The target was a DUF4926 domain-containing protein from Methylobacteriaceae.

Target sequence: MPGLFGTVSLRSDHTAWDGERVPAGASGTVVEILKDGEAYVVDIAEPFDTVATVRATELDVVVDNG

Starting minibinder sequence: SLPVRVTIQVREHRGREQVYAKIETEREVVVLKLTRFARALKRKGRSLSREVVERLAQEAAERGDYQAFYRQMREVVKQ

Computed backbone of the complex, before any changes:
């Protein structure tokens, strides 16, 4: 599970609150963790600047260099 | 009929200041990104009004329509 300020990507397409479609593979930074990790607020920089609240089941954790 | 709680959050990461409205209702927590509106207002010598954000967020939550929030914020910036 990602922590605060962890890097994540979306497993599927989402619609951001502004109505923009955010495609699978979009990546961003966790800026808030909700309901003890059931959902995450992600500040998405790629492919464009938005924010989405995403269920944990819809995230992939971007792993650092191992 | 129930109160909506709106908190304006400012966070800095990757060298960029980001501005959000966190909207808490009994059923959900919604976070909306305000950064572009704050920057557009600042270019005009203005700042985000907490009262305006709270009013628009309240209306959006009551209607279940956060796209309307963004449409109205775009109108605010145009003024």
């Amino acid at each position: 599970m990602p922590g605060l300020f962890g890097t994540v990507s979306l497993r599927s397409d989402h619609t951001a609150w502004d109505g923009e479609r955010v495609p699978a593979g979009a990546s961003g930074t966790v800026v808030e963790i909700l309901k003890d990790g059931e959902a995450y607020v992600v500040d998405i920089a790629e492919p464009f600047d938005t924010v989405a609240t995403v269920r944990a089941t819809e995230l992939d954790v971007v792993v650092d260099n191992g | 009929s129930l109160p909506v709680r709106v908190t304006i959050q400012v966070r800095e990461h990757r060298g960029r200041e980001q501005v959000y409205a966190k909207i808490e209702t009994e059923r959900e927590v919604v976070v909306l990104k305000l950064t572009r509106f704050a920057r557009a207002l600042k270019r005009k010598g203005r700042s985000l009004s907490r009262e305006v954000v709270e009013r628009l967020a309240q209306e959006a939550a009551e209607r279940g329509d956060y796209q309307a929030f963004y449409r109205q914020m775009r109108e605010v910036v145009k003024q």

All structures and binding effects described here are computed predictions, not experimental findings.

## Round 1: Val30Trp

Val30Trp, when placed in the starting design, seemed unfavorable to predicted binding. Val30, on the binder's third strand, had rested against target Trp17, and with tryptophan in its place the complex could not be modelled reliably. The space beside the target's indole ring may have suited a compact hydrophobic group but been too small for a second indole. The starting design remained the current lead.

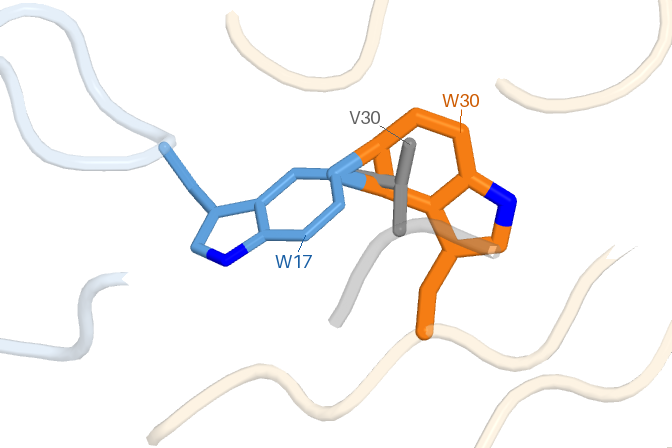
Val30Trp beside target Trp17, with the old side chain in gray, the new one in orange and the target in blue. Only one of the repeated predictions is pictured each time, with dashes for its possible hydrogen bonds; some don't hold up in repeat predictions, and the text doesn't count them.

## Round 2: Arg14Lys+Leu32Asn

Versus the current lead, the Arg14Lys+Leu32Asn variant was predicted to be the weaker binder. The binder's loop residue Arg14 had only grazed target Thr7 and Thr29, whereas Leu32, on its third strand, had lain against target Trp17. The variant gave no dependable binding geometry. Placing a polar amide beside the indole was a plausible cost, but the two changes were not separated, and neither was kept.

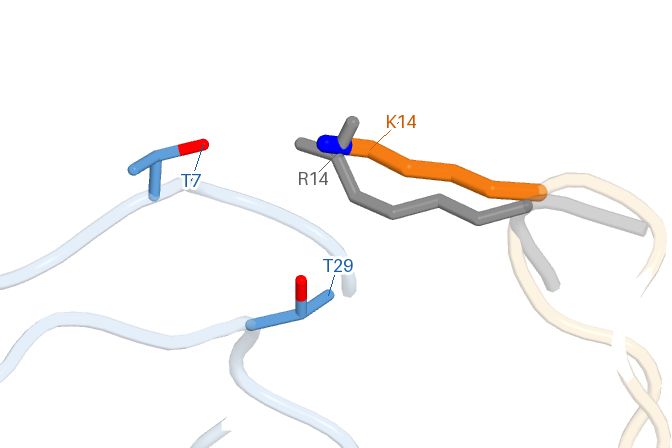
Arg14Lys near target Thr7 and Thr29, with the variant laid onto the earlier design's pose.

## Round 3: Arg11Leu

Against the current lead, Arg11Leu was predicted to make a better binder. On the binder's first strand, Arg11 had donated a hydrogen bond to the backbone of target Val31; leucine packed against that valine instead. Burying two aliphatic groups together was presumably worth more than a hydrogen bond from a flexible, well-hydrated side chain. Although binder Tyr70 lost its contact with target Trp17, the change was carried forward.

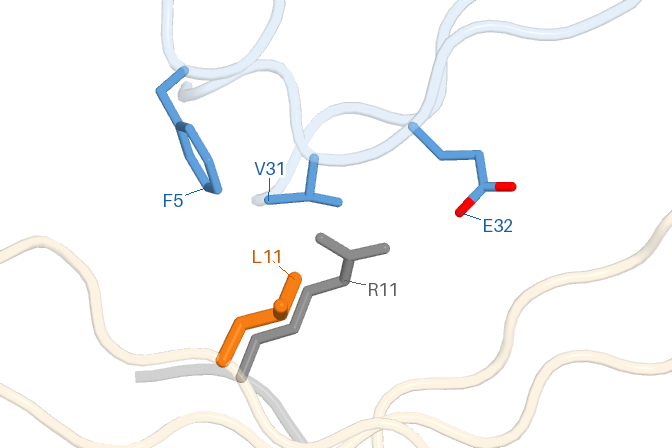
Arg11Leu with target Phe5, Val31 and Glu32.

## Round 4: Gln67Arg

Due to Gln67Arg, the modelled interaction was severely undermined. Gln67, on the binder's third helix, had sat against target Asp18 and Gly19, and the arginine variant could not be placed on the target with confidence. The contacts did not explain this, since a positive charge near an aspartate would ordinarily be attractive. The current lead was unchanged.

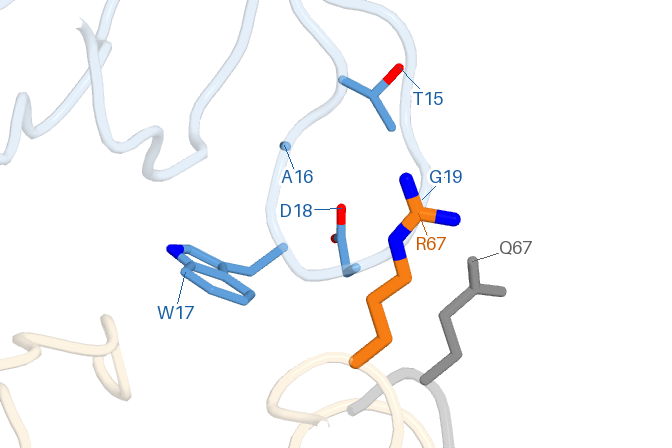
Gln67Arg alongside the target segment from Thr15 to Gly19.

## Round 5: Tyr20Lys

Engineered into the current lead, Tyr20Lys greatly loosened predicted binding. From the binder's second strand, Tyr20 had packed against target Val31 and Asp43 and hydrogen-bonded to the latter. Lysine yielded no trustworthy complex and was discarded. It could in principle have paired with the aspartate, so the result suggested that charge was no substitute for a flat ring carrying a well-positioned hydroxyl.

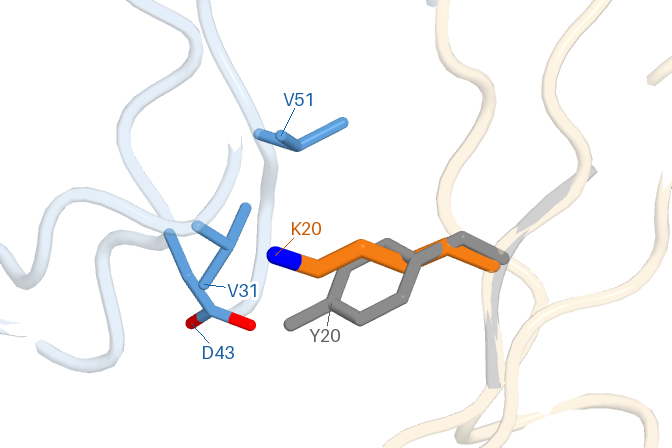
Tyr20Lys with target Val31, Asp43 and Val51, the variant superimposed on the earlier design's pose.

## Round 6: Val29Trp

The computed verdict on Val29Trp was that binding stayed about the same. Both side chains reached from the binder's third strand to target Leu34, while in the variant binder Lys22 no longer packed against target Glu32. The position apparently had room for a large hydrophobic group but drew no net benefit from it. Valine was retained.

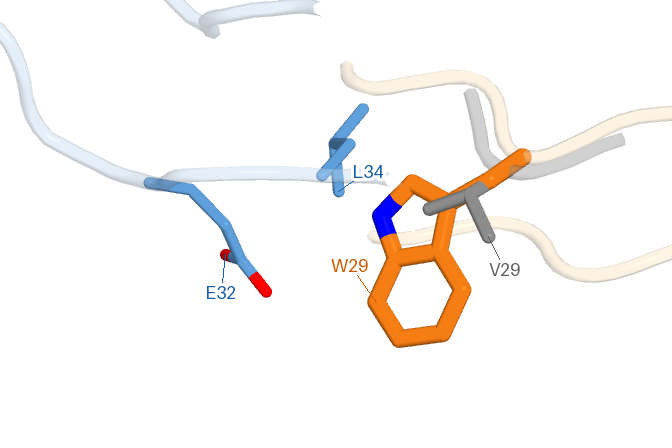
Val29Trp near target Glu32 and Leu34.

## Round 7: Lys33Phe

Placed in the current lead, Lys33Phe appeared highly unfavorable to binding in the predictions. Lys33, on the binder's third strand, had formed salt bridges with target Asp43 and Asp49 while lying along Asp49, Thr50 and Val51. No reliable bound arrangement emerged for the variant, which was dropped. Phenylalanine offered nonpolar surface, but probably left the two target carboxylates without the cation they had shared.

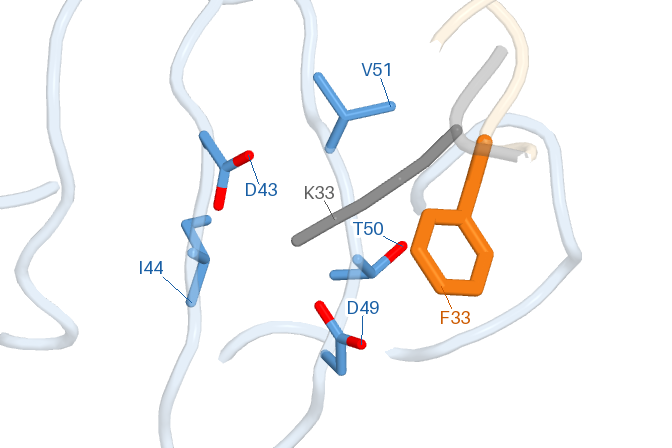
Lys33Phe among target Asp43, Asp49, Thr50 and Val51, with the variant laid onto the earlier design's pose.

## Round 8: Arg36Lys

Versus the current lead, the Arg36Lys variant was expected to be a roughly equal binder. Arg36, on the binder's first helix, had made a salt bridge with target Asp18, whereas lysine found no lasting partner. Elsewhere, binder Lys33 lost contact with target Thr50, but binder Arg14 gained a salt bridge to target Asp43, a hydrogen bond to its backbone and packing against target Ala45. Either these gains offset the losses or the original bridge mattered little. The change was not adopted.

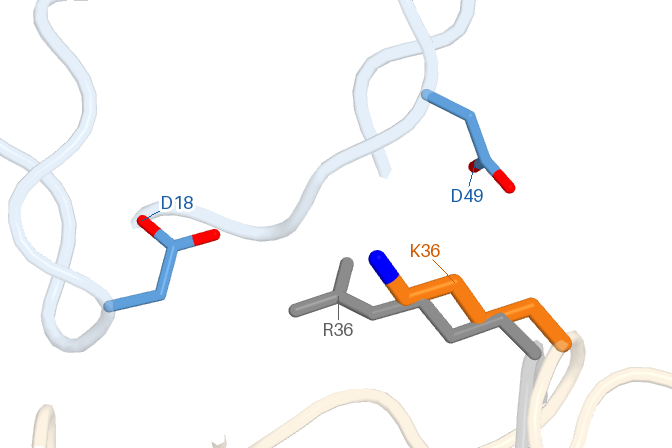
Arg36Lys with target Asp18 and Asp49.

## Round 9: Lys22Arg

Set against the current lead, Lys22Arg was predicted to leave the design a better binder. On the binder's second strand, both residues packed against target Glu32 and formed a salt bridge with it, so the contacts alone did not account for the gain. The planar guanidinium group may have met the carboxylate with better hydrogen-bond geometry. Arg22 became part of the current lead.

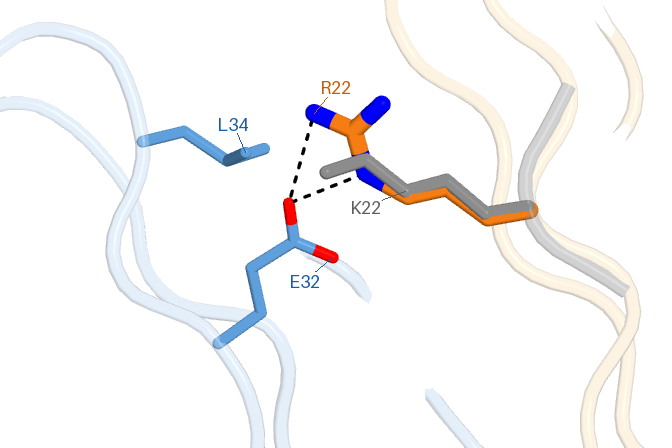
Lys22Arg beside target Glu32 and Leu34.

## Round 10: His13Val+Gln67Arg

Owing to His13Val+Gln67Arg, the predicted interaction was greatly reinforced, and both changes were kept. His13, on the binder's first strand, had touched target Phe5, Thr29, Val31 and Asp43, with a hydrogen bond to Asp43. Valine gave up that bond and the Phe5 contact but kept the remaining packing. Binder Arg67 lay against target Asp18 and Gly19, as glutamine had, and target Trp17 gained binder Glu28 as a neighbor while losing binder Leu32.

Valine favors strands and is easier to bury than histidine, which may have helped. Gln67Arg alone had fared very poorly in round 4, so its effect may have depended on its surroundings. His13Val was never tried alone, however, and the gain could be assigned only to the pair.

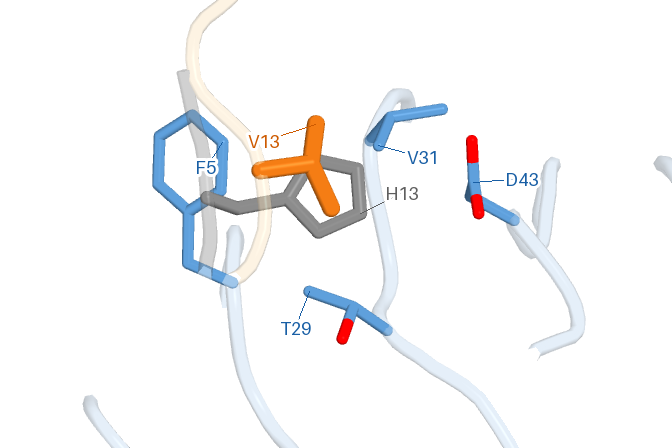
His13Val with target Phe5, Thr29, Val31 and Asp43.

## Round 11: Arg22Phe

Introduced into the current lead, Arg22Phe roughly preserved modelled binding. The ring still packed against target Glu32, but the salt bridge was gone. Binder Tyr20 and Val31 picked up contacts with target Val51, and binder Leu32 returned to target Trp17, while binder Val29 left target Leu34. The bridge thus seemed dispensable, perhaps because a flat side chain, whether guanidinium or phenyl, packed well here. Arginine stayed in place.

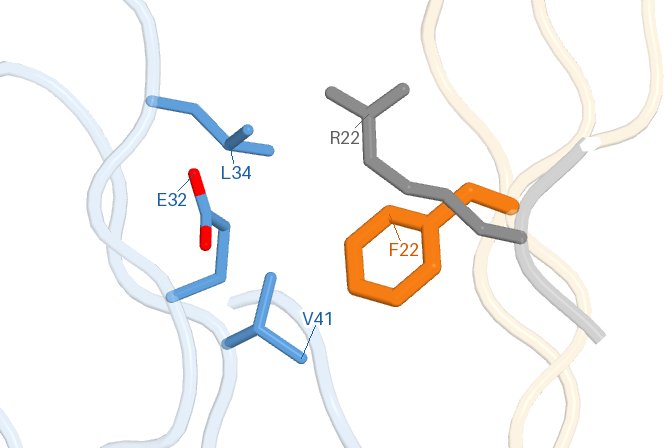
Arg22Phe near target Glu32, Leu34 and Val41.

## Round 12: Val13Leu

The net result of Val13Leu was essentially unaffected binding in the predictions. Like valine, the binder's leucine touched target Val31 and Asp43, but it reached target Phe5 in place of Thr29. This looked like an even exchange between two acceptable aliphatic groups, and the current lead kept valine.

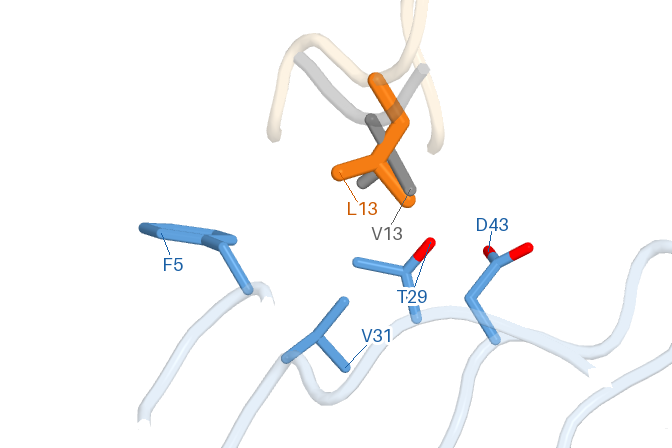
Val13Leu among target Phe5, Thr29, Val31 and Asp43.

## Round 13: Gln9Arg

Gln9Arg, when placed in the current lead, seemed favorable to computed binding. Gln9, on the binder's first strand, had scarcely reached target Glu32. Arginine formed a salt bridge with it and a hydrogen bond to the backbone of target Val31, and binder Leu32 regained contact with target Trp17. Added length and charge probably both helped, restoring the kind of backbone bond given up in round 3 without displacing binder Leu11. The change was adopted.

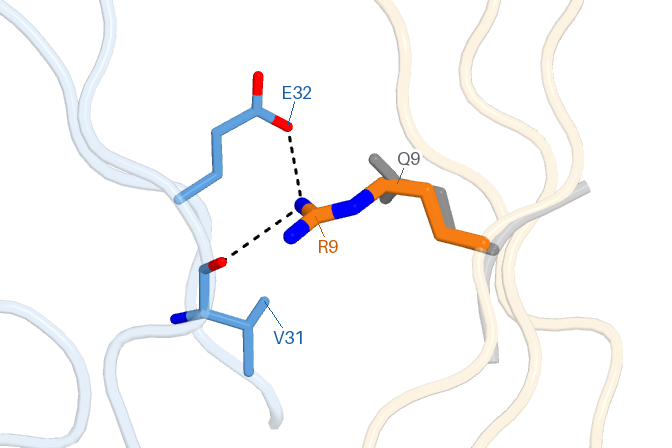
Gln9Arg beside target Val31 and Glu32.

## Round 14: Tyr66Asn

Compared with the current lead, the Tyr66Asn variant was modelled as the weaker binder. Tyr66, on the binder's third helix, had leaned on target Trp17. Asparagine still touched that residue and hydrogen-bonded to its backbone, and binder Ala60 and Phe69 also came into contact with it. However, binder Glu28 lost its packing against target Trp17, as did binder Arg22 against target Glu32. The new contacts apparently could not replace a broad aromatic surface, and tyrosine was retained.

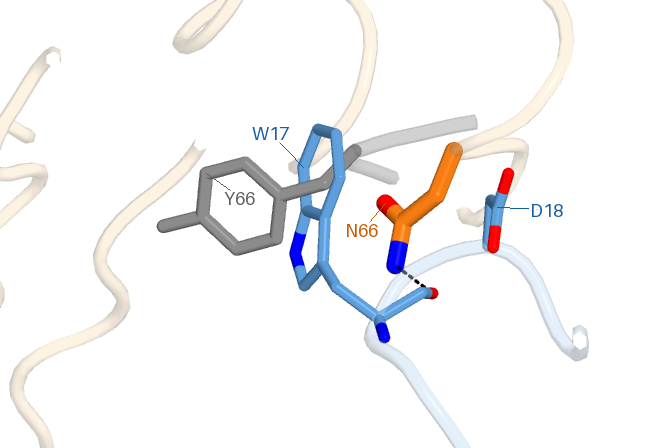
Tyr66Asn with target Trp17 and Asp18.

## Round 15: Tyr70Lys

Against the current lead, Tyr70Lys was predicted to yield a better binder. By this stage Tyr70, on the binder's third helix, rested only on target Asp18. Lysine kept that contact and added salt bridges to target Asp18 and Glu20, although binder Leu32 again parted from target Trp17. A flexible cation presumably suited this acidic patch better than an aromatic ring. The variant became the current lead.

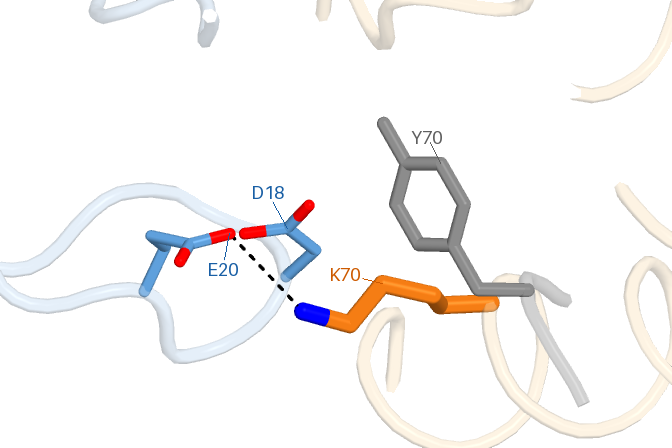
Tyr70Lys near target Asp18 and Glu20.

## Round 16: Leu11Val+Tyr66Val

As a result of Leu11Val+Tyr66Val, the computed interaction was badly undermined. Binder Val11 lost leucine's hold on target Val31 and only brushed target Phe5, while binder Val66 kept contact with target Trp17 and added Asp18. Binder Arg14 lost its hydrogen bond to the target Asp43 backbone, and binder Arg22 and Glu28 lost their packing. New contacts from binder Tyr20 to target Val31 and Val51, and from binder Leu32 to target Trp17, did not compensate. Shortening both side chains probably spoiled the fit, but their separate costs were unknown. Neither change was kept.

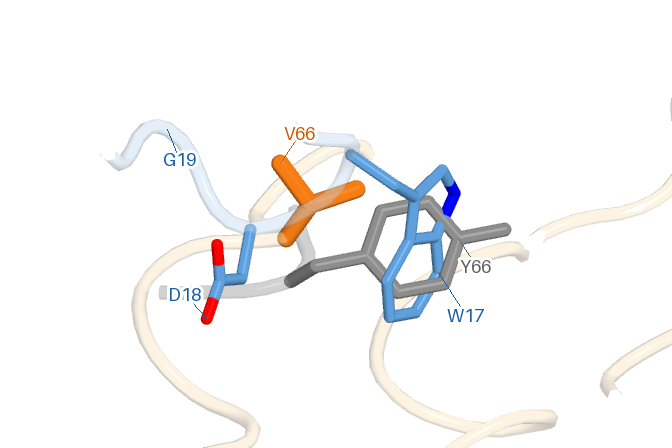
Tyr66Val with target Trp17, Asp18 and Gly19, the old binder laid onto the new pose.

## Round 17: Lys33Thr

Built into the current lead, Lys33Thr sharply loosened predicted binding and was rejected. Binder Lys33 had still bridged target Asp43 and Asp49 and lain along Thr50 and Val51; with threonine, the complex could not be modelled with any certainty. A small polar residue had now fared much like the large aromatic one of round 7, suggesting that the site needed a positive charge on a long side chain.

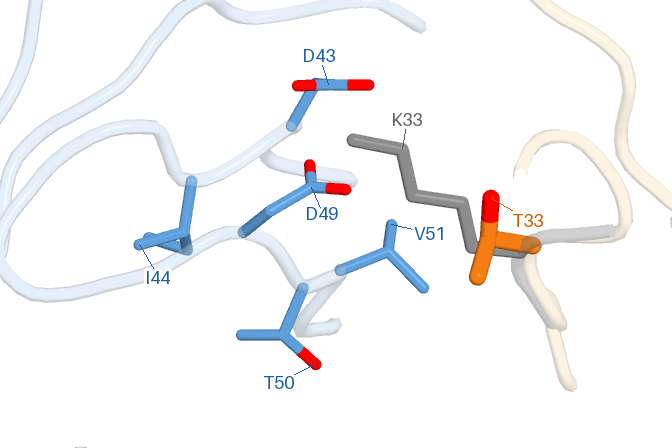
Lys33Thr among target Asp43, Asp49, Thr50 and Val51, with the variant superimposed on the earlier design's pose.

## What the predictions favored

The best design overall came from round 15 and carried Gln9Arg+Arg11Leu+His13Val+Lys22Arg+Gln67Arg+Tyr70Lys. Its interface was modelled with confidence, and it was predicted to bind far better than the starting design.

Final sequence: SLPVRVTIRVLEVRGREQVYARIETEREVVVLKLTRFARALKRKGRSLSREVVERLAQEAAERGDYRAFKRQMREVVKQ

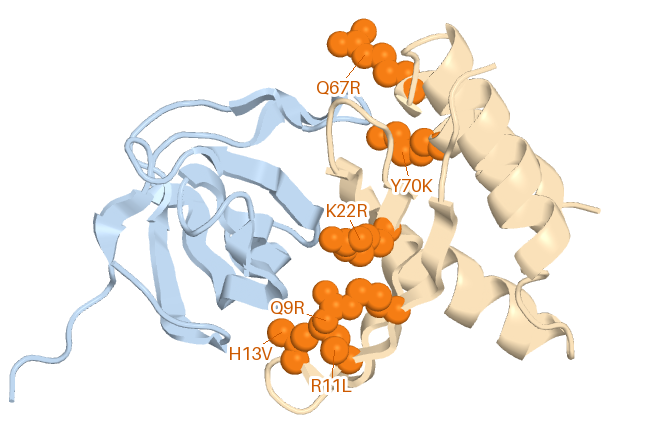
The whole final complex, with the target in pale blue, the binder in pale orange and the side chains that differ from the start as orange spheres.

The predictions favored a binder that met the target's acidic residues with long, positive side chains. The clearest requirement was binder Lys33, shared between target Asp43 and Asp49. Binder Arg9 and Arg22 served target Glu32, although phenylalanine did about as well at position 22, and binder Lys70 served target Asp18 and Glu20.

The target's nonpolar patches called for matching shapes. Around target Val31 and Asp43, the preferred binder residues were leucine at 11, valine or leucine at 13, and tyrosine at 20. Target Trp17 was best met by the binder's compact Val30 and aromatic Tyr66, whereas target Leu34 accepted valine or tryptophan at binder position 29.

The binder changes to avoid, on these predictions, were removing the charge at 33, putting a bulky ring at 30, giving up the ring at 20 or 66, and shortening 11 and 66 together. Positive charge was not favored everywhere: lysine fared very poorly at 20, leucine surpassed arginine at 11, and arginine at 67 was part of a gain only alongside Val13, in a design that already carried Arg22.